# A nanobody against a staphylococcal H-like protein

Our starting design was a 123-residue nanobody, modelled against the glycine cleavage system H-like protein of Staphylococcus aureus. It sat with CDR2 and the adjoining framework along a target strand, while CDR3 reached over an acidic helical patch. All the structures here were computed, and the binding outcomes are predictions drawn from them, not measurements.

The target sequence: MKKLANYLWVEKVGDLYVFSMTPELQDDIGTVGYVEFVSPDEVKVDDEIVSIEASKTVIDVQTPLSGTIIERNTKAEEEPTILNSEKPEENWLFKLDDVDKEAFLALPEA

The starting nanobody: DVQLVESGGGLVQPGGSLRLSCAASGRGFSDYTVGWFRQAPGKEREFIGAISPGGLIKYYALSEYGRFTISRDNSKNTLYLQMNSLRPEDTAVYYCAAAKRPRALRGLLGDYWGQGTLVTVSS

The two are predicted to dock like this:
Amino acid sequence: MKKLANYLWVEKVGDLYVFSMTPELQDDIGTVGYVEFVSPDEVKVDDEIVSIEASKTVIDVQTPLSGTIIERNTKAEEEPTILNSEKPEENWLFKLDDVDKEAFLALPEA
Amino acid sequence: DVQLVESGGGLVQPGGSLRLSCAASGRGFSDYTVGWFRQAPGKEREFIGAISPGGLIKYYALSEYGRFTISRDNSKNTLYLQMNSLRPEDTAVYYCAAAKRPRALRGLLGDYWGQGTLVTVSS
């Protein structure tokens, strides 16, 4: 099941919730040149997760869900342009565990 | 339609801080990307930053990142700009605007605009 939260895709995969770039966000910001993950593992709604500097703008991305980050796409800090990719294995940002299922279901459908 | 009114401008000393507000009335504020712009005397209007409808994505002009923070409160239909470490070069009329997409705001193609609030940074 995939949801849309302010130009991010949010998808439940097994017990984890995966947050990814959308084509719309990629187009709006341009070529990604710098990525910095800025949060601790335990996060609450509206906490800043990652800062992304792109050719058209700098964005700060906040989480729409509380939980525990179990994985960040740290390859993007080394090779930022993977966030411009169409491939789901490249353009993801972070994965949450311990998410309230009802909070996820309340997000808009994709 | 959305109507936008800026407030909070005034005189501030260099190094100071100021918080601008943009009150929205009408329907659908929470459906819009909203942002801040400024225009100094004799200069073109420039984009400062924007924030997505739900507030999860904050966009900043490359030149303005670090000193200014954009936020919104949809329950109050209000957009905010927190400005810190102000410099005389920040003196300008500050405008808020709304559009469906952030790229429209960066192109100065907002659907709705406020009338502006003057910020003067001077000793």
């Amino acid at each position: 099941m995939k949801k849309l939260a302010n130009y991010l895709w949010v998808e439940k995969v097994g017990d984890l919730y995966v947050f990814s770039m959308t084509p719309e966000l990629q187009d709006d910001i341009g070529t990604v040149g710098y990525v910095e993950f800025v949060s601790p593992d335990e996060v609450k709604v509206d906490d800043e997760i990652v800062s992304i500097e792109a050719s058209k703008t700098v964005i700060d991305v906040q989480t729409p869900l509380s939980g525990t980050i179990i994985e960040r796409n740290t390859k993007a800090e080394e090779e930022p342009t993977i966030l411009n990719s169409e491939k789901p294995e490249e353009n993801w940002l972070f994965k949450l565990d311990d998410v309230d299922k009802e909070a996820f279901l309340a997000l808009p459908e994709a | 339609d959305v109507q936008l009114v800026e407030s909070g401008g005034g005189l501030v000393q260099p190094g100071g801080s100021l918080r601008l507000s943009c009150a929205a009335s009408g329907r659908g504020f929470s459906d819009y990307t909203v942002g801040w712009f400024r225009q100094a005397p004799g200069k073109e209007r420039e984009f400062i930053g924007a924030i997505s409808p739900g507030g999860l994505i904050k966009y900043y002009a490359l030149s303005e990142y670090g000193r200014f923070t954009i936020s919104r409160d949809n329950s109050k239909n209000t957009l905010y700009l927190q400005m810190n470490s102000l410099r005389p070069e920040d003196t300008a009329v500050y405008y808020c605007a709304a559009a469906k997409r952030p790229r429209a705001l960066r192109g100065l193609l907002g659907d709705y605009w406020g009338q502006g609030t003057l910020v003067t940074v001077s000793s």

Numbering runs sequentially along each chain and follows no antibody scheme.

Along the strand, binder L56, K58 and Y60 made backbone hydrogen bonds with target Q62, D60 and V58, respectively. Binder I57 and Y59 lay on a hydrophobic patch formed by target L25, I29 and I59, and binder S52, G54 and G55 hydrogen-bonded to target N6. In CDR3, R101, P102, R103 and R106 gathered around the target's acidic E24, D27 and D28.

## CDR3 at the acidic patch

Let's begin with R to G at position 101. Against the target, this mutant was predicted to perform worse than the current lead, which was then the starting design. The arginine had formed salt bridges with target E24 and D28, and with glycine the nanobody could not be placed reliably. Losing the charge pairing was a likely cause, and glycine may also have loosened the loop.

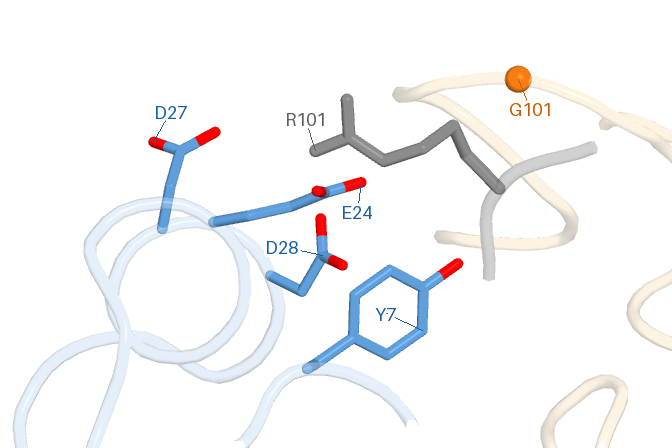
R to G at position 101, laid onto the earlier design's pose, with the old side chain gray, the new residue orange, and target Y7, E24, D27 and D28 blue. Each close-up shows one of several predicted models, with close polar atoms joined by dashes; only those that persist from model to model count as bonds in the text.

With R to K at position 101, predicted affinity came out about even with the current lead. Lysine only grazed target Y7 and E24, without the salt bridges. Elsewhere, binder K58 gained a hydrogen bond to target Q62, and binder R106 stopped resting against target K56. Perhaps a positive charge near the acidic patch was enough even without close pairing. The lead kept its arginine.

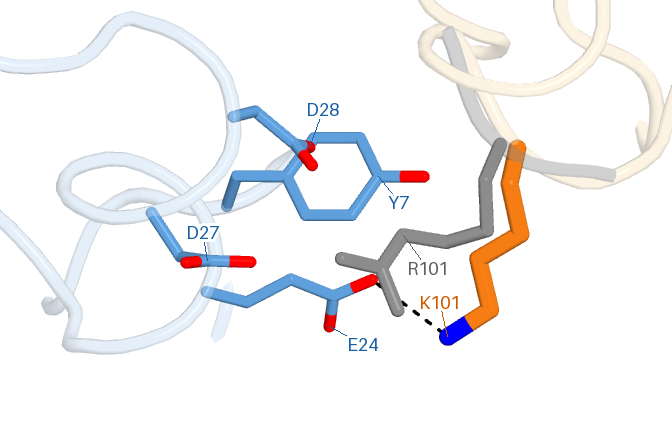
R to K at position 101, beside target Y7, E24, D27 and D28.

## CDR2 at the hydrophobic patch and target N6

Now consider Y to S at position 59, which reduced predicted binding relative to the current lead. The tyrosine ring had covered target L25, I29 and I59, and the serine mutant had no dependable binding geometry. A short, polar side chain presumably left those greasy residues uncovered.

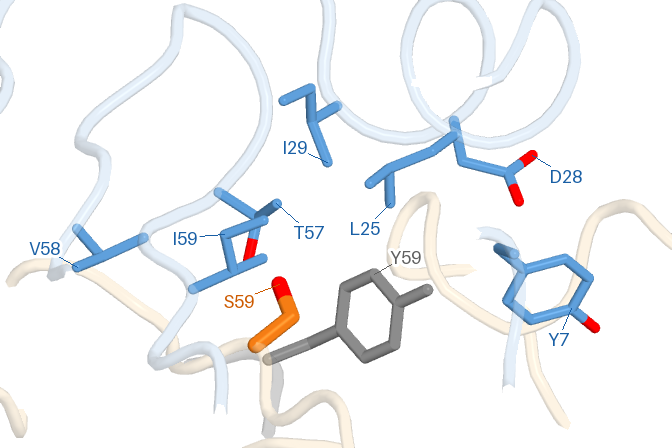
Y to S at position 59, laid onto the earlier design's pose, with target L25, I29 and I59 among the residues drawn.

The mutant with Y to A at position 59 was also expected to perform worse than the current lead, and its placement was again uncertain. Alanine is nonpolar, so serine's polarity was probably not the whole problem. Both results suggested that this patch needed the bulk of the ring, and Y59 stayed.

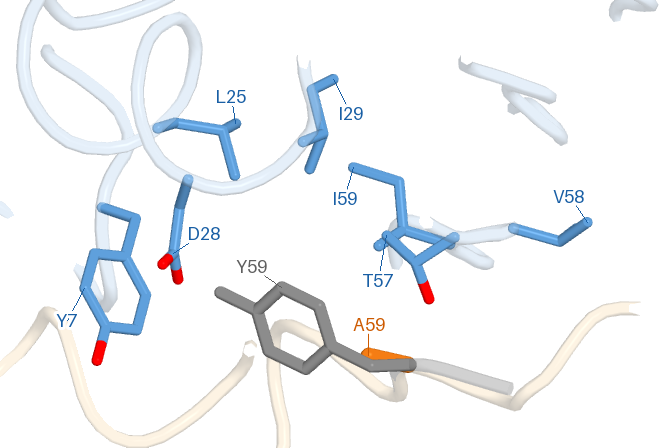
Y to A at position 59, facing target L25, I29, I59 and their neighbours.

For S to H at position 52, computed affinity came out behind the current lead. Serine had nestled against target N6 and hydrogen-bonded to it. The histidine mutant gave no trustworthy complex, so we can only infer that its ring fitted poorly where a small hydroxyl had served.

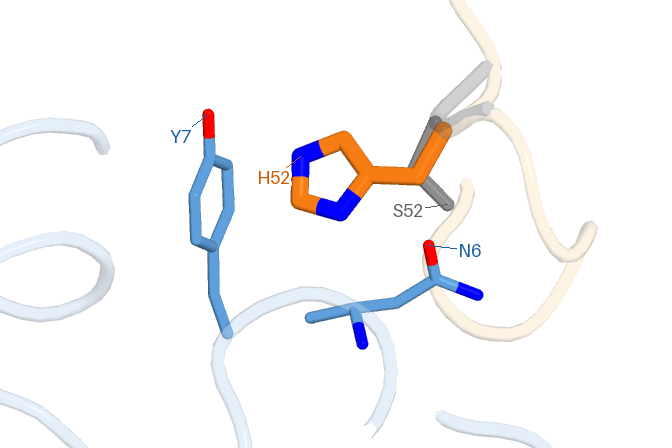
S to H at position 52, next to target N6 and Y7.

## Around target D27 and N6

Over in CDR3, R to K at position 103 improved predicted binding relative to the current lead. Both side chains formed a salt bridge with target D27, so the contacts did not explain the gain. Both offered what an aspartate favors, a positive charge on a flexible arm. This mutant became the current lead, and K103 was carried forward.

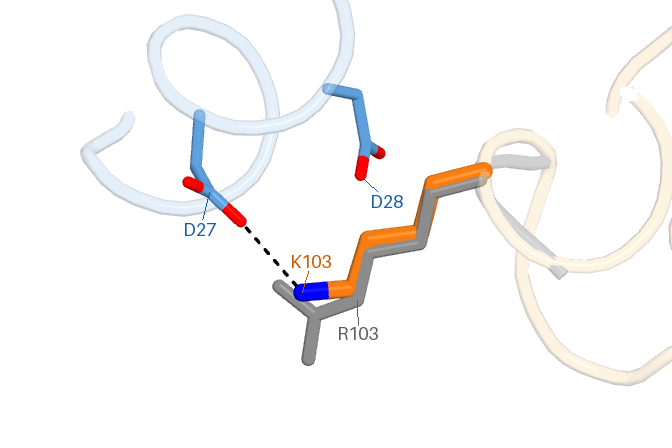
R to K at position 103, with target D27 and D28.

With G to L at position 55, the nanobody was predicted to perform on par with the current lead. Glycine's backbone had hydrogen-bonded to target N6, whereas leucine merely brushed target D46 and Q62. Binder P53 came to rest against target N6 as binder G54 lost its bond there, and binder R101 and P102 lost their salt bridge and packing, respectively, with target D28. The interface seemed to absorb this rearrangement without benefit, and glycine stayed.

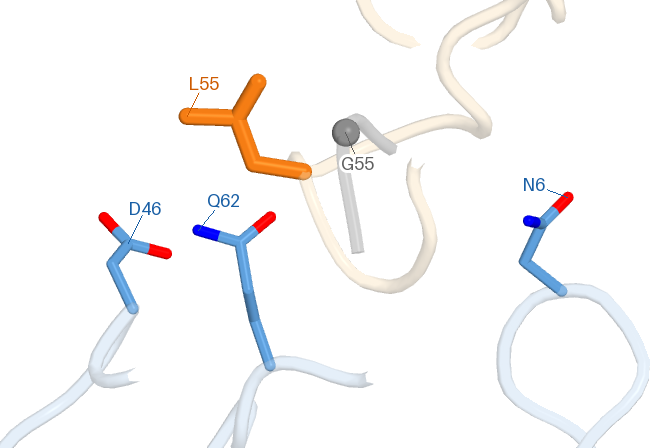
G to L at position 55, near target N6, D46 and Q62.

For S to Y at position 52, predicted affinity came out far behind the current lead. In that lead, serine hydrogen-bonded to target N6 and lay against both N6 and Y7; with tyrosine, no convincing arrangement emerged. Histidine had hurt and the larger tyrosine hurt badly, which pointed to a site with little spare room.

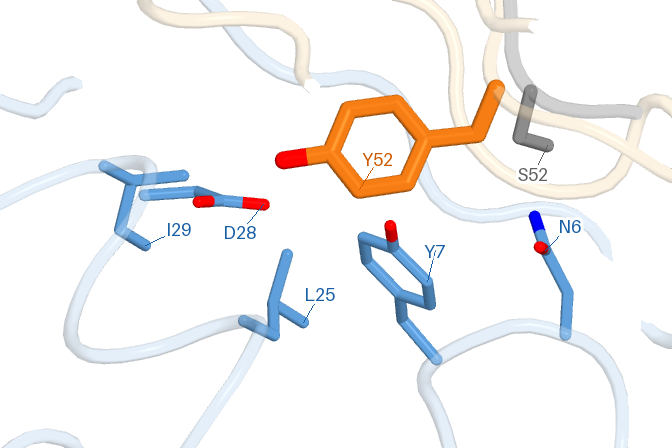
S to Y at position 52, among target N6, Y7, L25, D28 and I29.

## CDR3 between target D28 and T57

Take R to L at position 106. It greatly improved predicted binding relative to the current lead. Arginine had hydrogen-bonded to the backbone of target D28, but it had also pressed against target K56, bringing like charges together. Leucine settled on target T57 instead, and binder K103 gained packing against target D28. Relief of repulsion, together with the new nonpolar contact, plausibly outweighed the lost hydrogen bond. Notice that a residue can touch an acidic patch and still have a basic neighbour. L106 was carried forward.

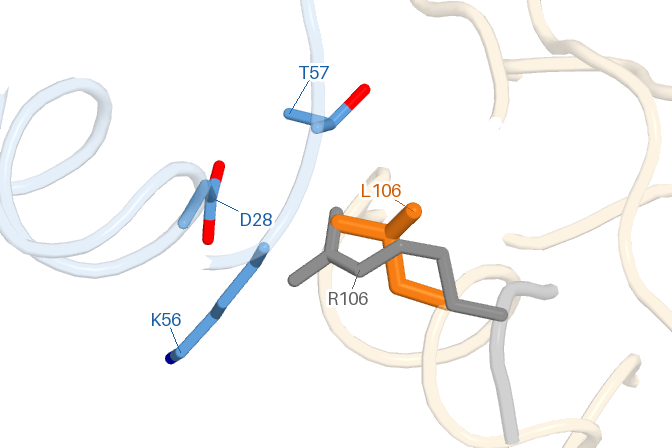
R to L at position 106, with target D28, K56 and T57.

The mutant with L to F at position 106 was predicted to perform about as well as this new lead. Phenylalanine kept the contact with target T57 and also reached target K56. Binder L56 gained a backbone hydrogen bond to target N6, while binder K103 lost its packing against target D28. Either uncharged, hydrophobic side chain appeared to suit the site, and leucine remained.

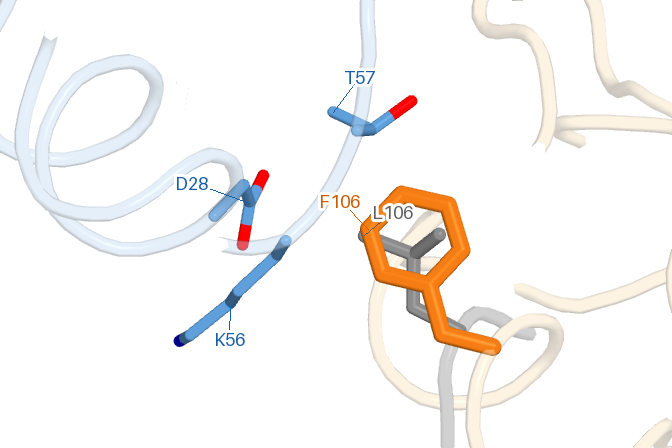
L to F at position 106, with target D28, K56 and T57.

With P to V at position 102, computed affinity came out ahead of the current lead. Proline had touched target Y7 and D28. Valine touched only D28, while binder L56 gained a backbone hydrogen bond to target N6. That bond had also appeared in the phenylalanine mutant without any advantage, so it was an incomplete explanation. Removing proline's backbone constraint may have let CDR3 settle more comfortably. V102 joined K103 and L106 in the current lead.

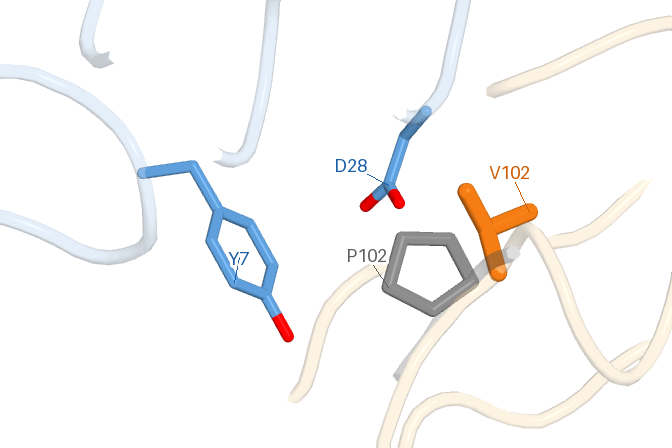
P to V at position 102, beside target Y7 and D28.

## The CDR2 edge and the CDR3 contacts with the helix

Changing L to H at position 56 did essentially nothing to predicted binding relative to the current lead. Leucine had lain against target A5, N6 and P64, with backbone hydrogen bonds to target N6 and Q62. Histidine kept all of this except the A5 contact and added a hydrogen bond to target D46. It looked like an even trade of packing for a polar contact, and leucine stayed.

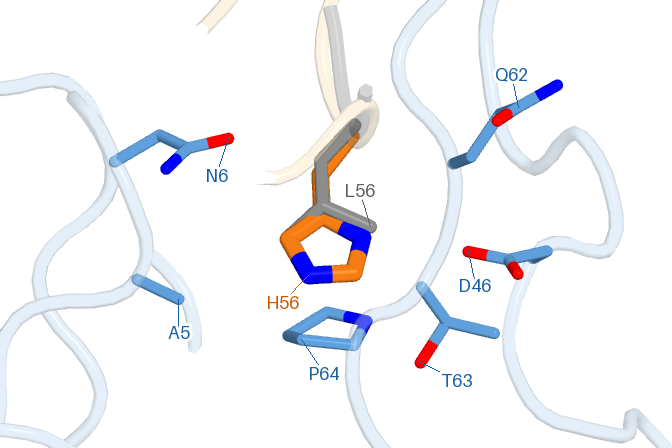
L to H at position 56, with target A5, N6, D46, Q62 and P64.

The mutant with V to I at position 102 was predicted to perform worse than the current lead. Isoleucine touched target D28 as valine had, but binder K103 lost its packing there, and binder Y59 lost contact with target I29. One extra carbon may have been enough to nudge other side chains out of place, and valine was retained.

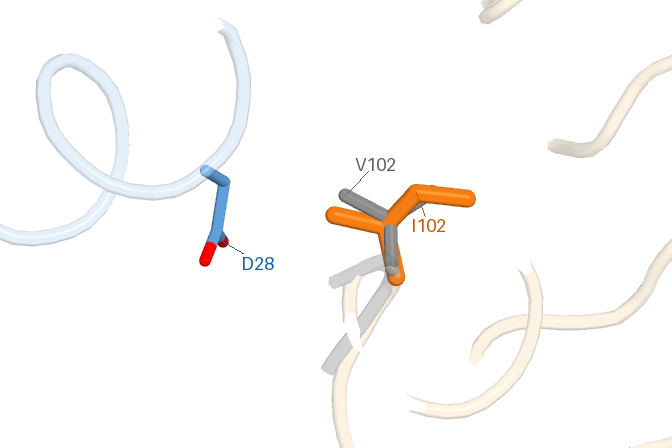
V to I at position 102, against target D28.

For L to D at position 56, modelled affinity came out behind the current lead. Aspartate preserved the backbone pairing with target Q62, still touched target N6 and P64, and hydrogen-bonded to N6. However, it gave up target A5 and put a negative charge near target D46. Binder Y59 gained contact with target L25, evidently without compensating. Since histidine had lost the A5 contact harmlessly, repulsion was the likelier cause.

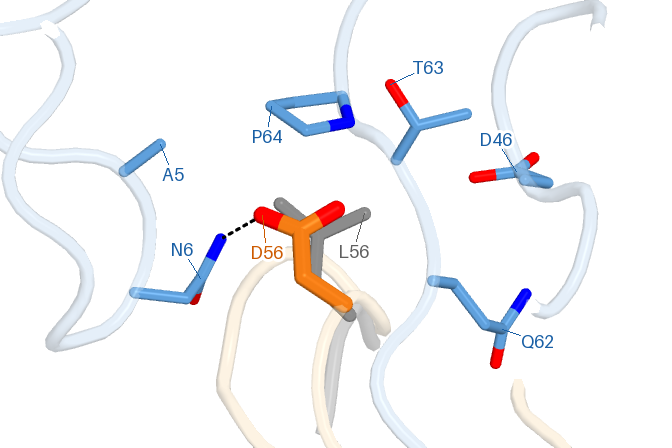
L to D at position 56, with target A5, N6, D46, Q62 and P64.

Back in CDR3, R to N at position 101 reduced predicted binding relative to the current lead. In this lead, arginine lay against target Y7 and E24 and formed salt bridges with target D27 and D28. Asparagine made no lasting contact. Binder K100 also lost its backbone hydrogen bond to target Y7, and binder K103 its packing against target D28. Taken with glycine and lysine, this suggested a need for both reach and positive charge, and arginine stayed.

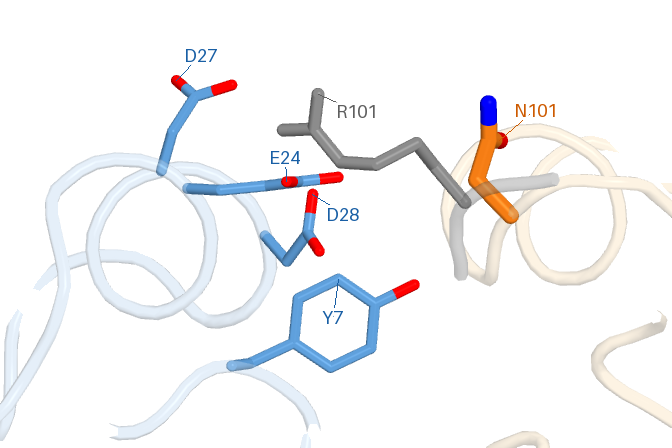
R to N at position 101, facing target Y7, E24, D27 and D28.

With L to M at position 56, the nanobody was expected to perform on par with the current lead. Methionine kept the packing against target N6 and P64 and the backbone pairing with target Q62, but lost the A5 contact and the backbone bond to N6. Binder Y59 gained contact with target L25, while binder Y65 lost a hydrogen bond to target S51. The site seemed to accept another sizeable, uncharged residue, and the lead was unchanged.

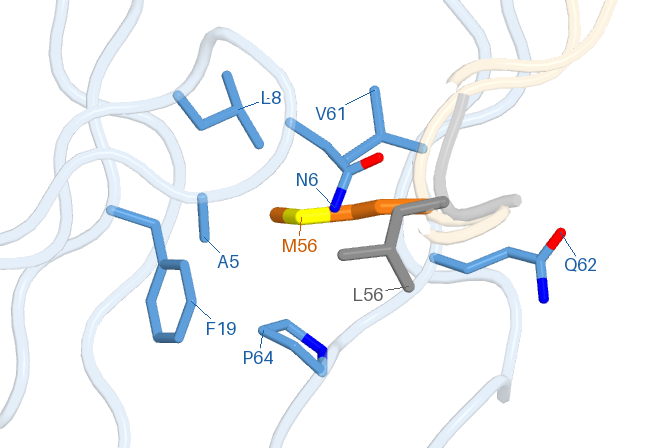
L to M at position 56, with target A5, N6, Q62, P64 and their neighbours.

## The interface as a whole

The best design in the series carried P to V at position 102, R to K at position 103 and R to L at position 106. Its predicted binding was far better than that of the starting design, and its interface was modelled with confidence.

Its sequence: DVQLVESGGGLVQPGGSLRLSCAASGRGFSDYTVGWFRQAPGKEREFIGAISPGGLIKYYALSEYGRFTISRDNSKNTLYLQMNSLRPEDTAVYYCAAAKRVKALLGLLGDYWGQGTLVTVSS

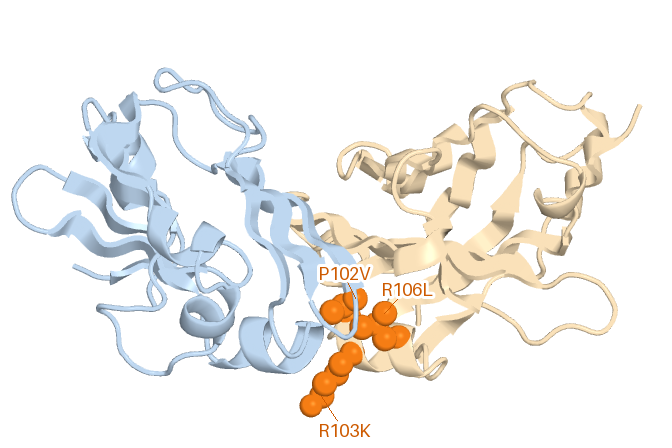
The whole final complex, with the target pale blue, the binder pale orange, and the side chains that differ from the start as orange spheres.

So what did this target want from a binder? The predictions favored a design whose backbone at positions 56, 58 and 60 paired with the target strand, with binder I57 and Y59 covering the hydrophobic patch and framework L62 and Y65 resting alongside. Among the CDR2 positions varied, they favored a large ring at 59 and a small serine at 52, next to target N6. Binder position 55 accepted glycine or leucine, and 56 accepted leucine, methionine or histidine.

In CDR3, the predictions favored long, positive side chains facing the acidic patch: arginine or lysine at 101, and lysine at 103. Between them, valine did better than proline or isoleucine. At 106 they favored a hydrophobic residue, leucine or phenylalanine, against target T57.

They argued against bulky rings at binder position 52, small residues at 59 and short neutral ones at 101. They also disfavored placing like charges together, whether aspartate at binder position 56 beside target D46 or arginine at binder position 106 beside target K56.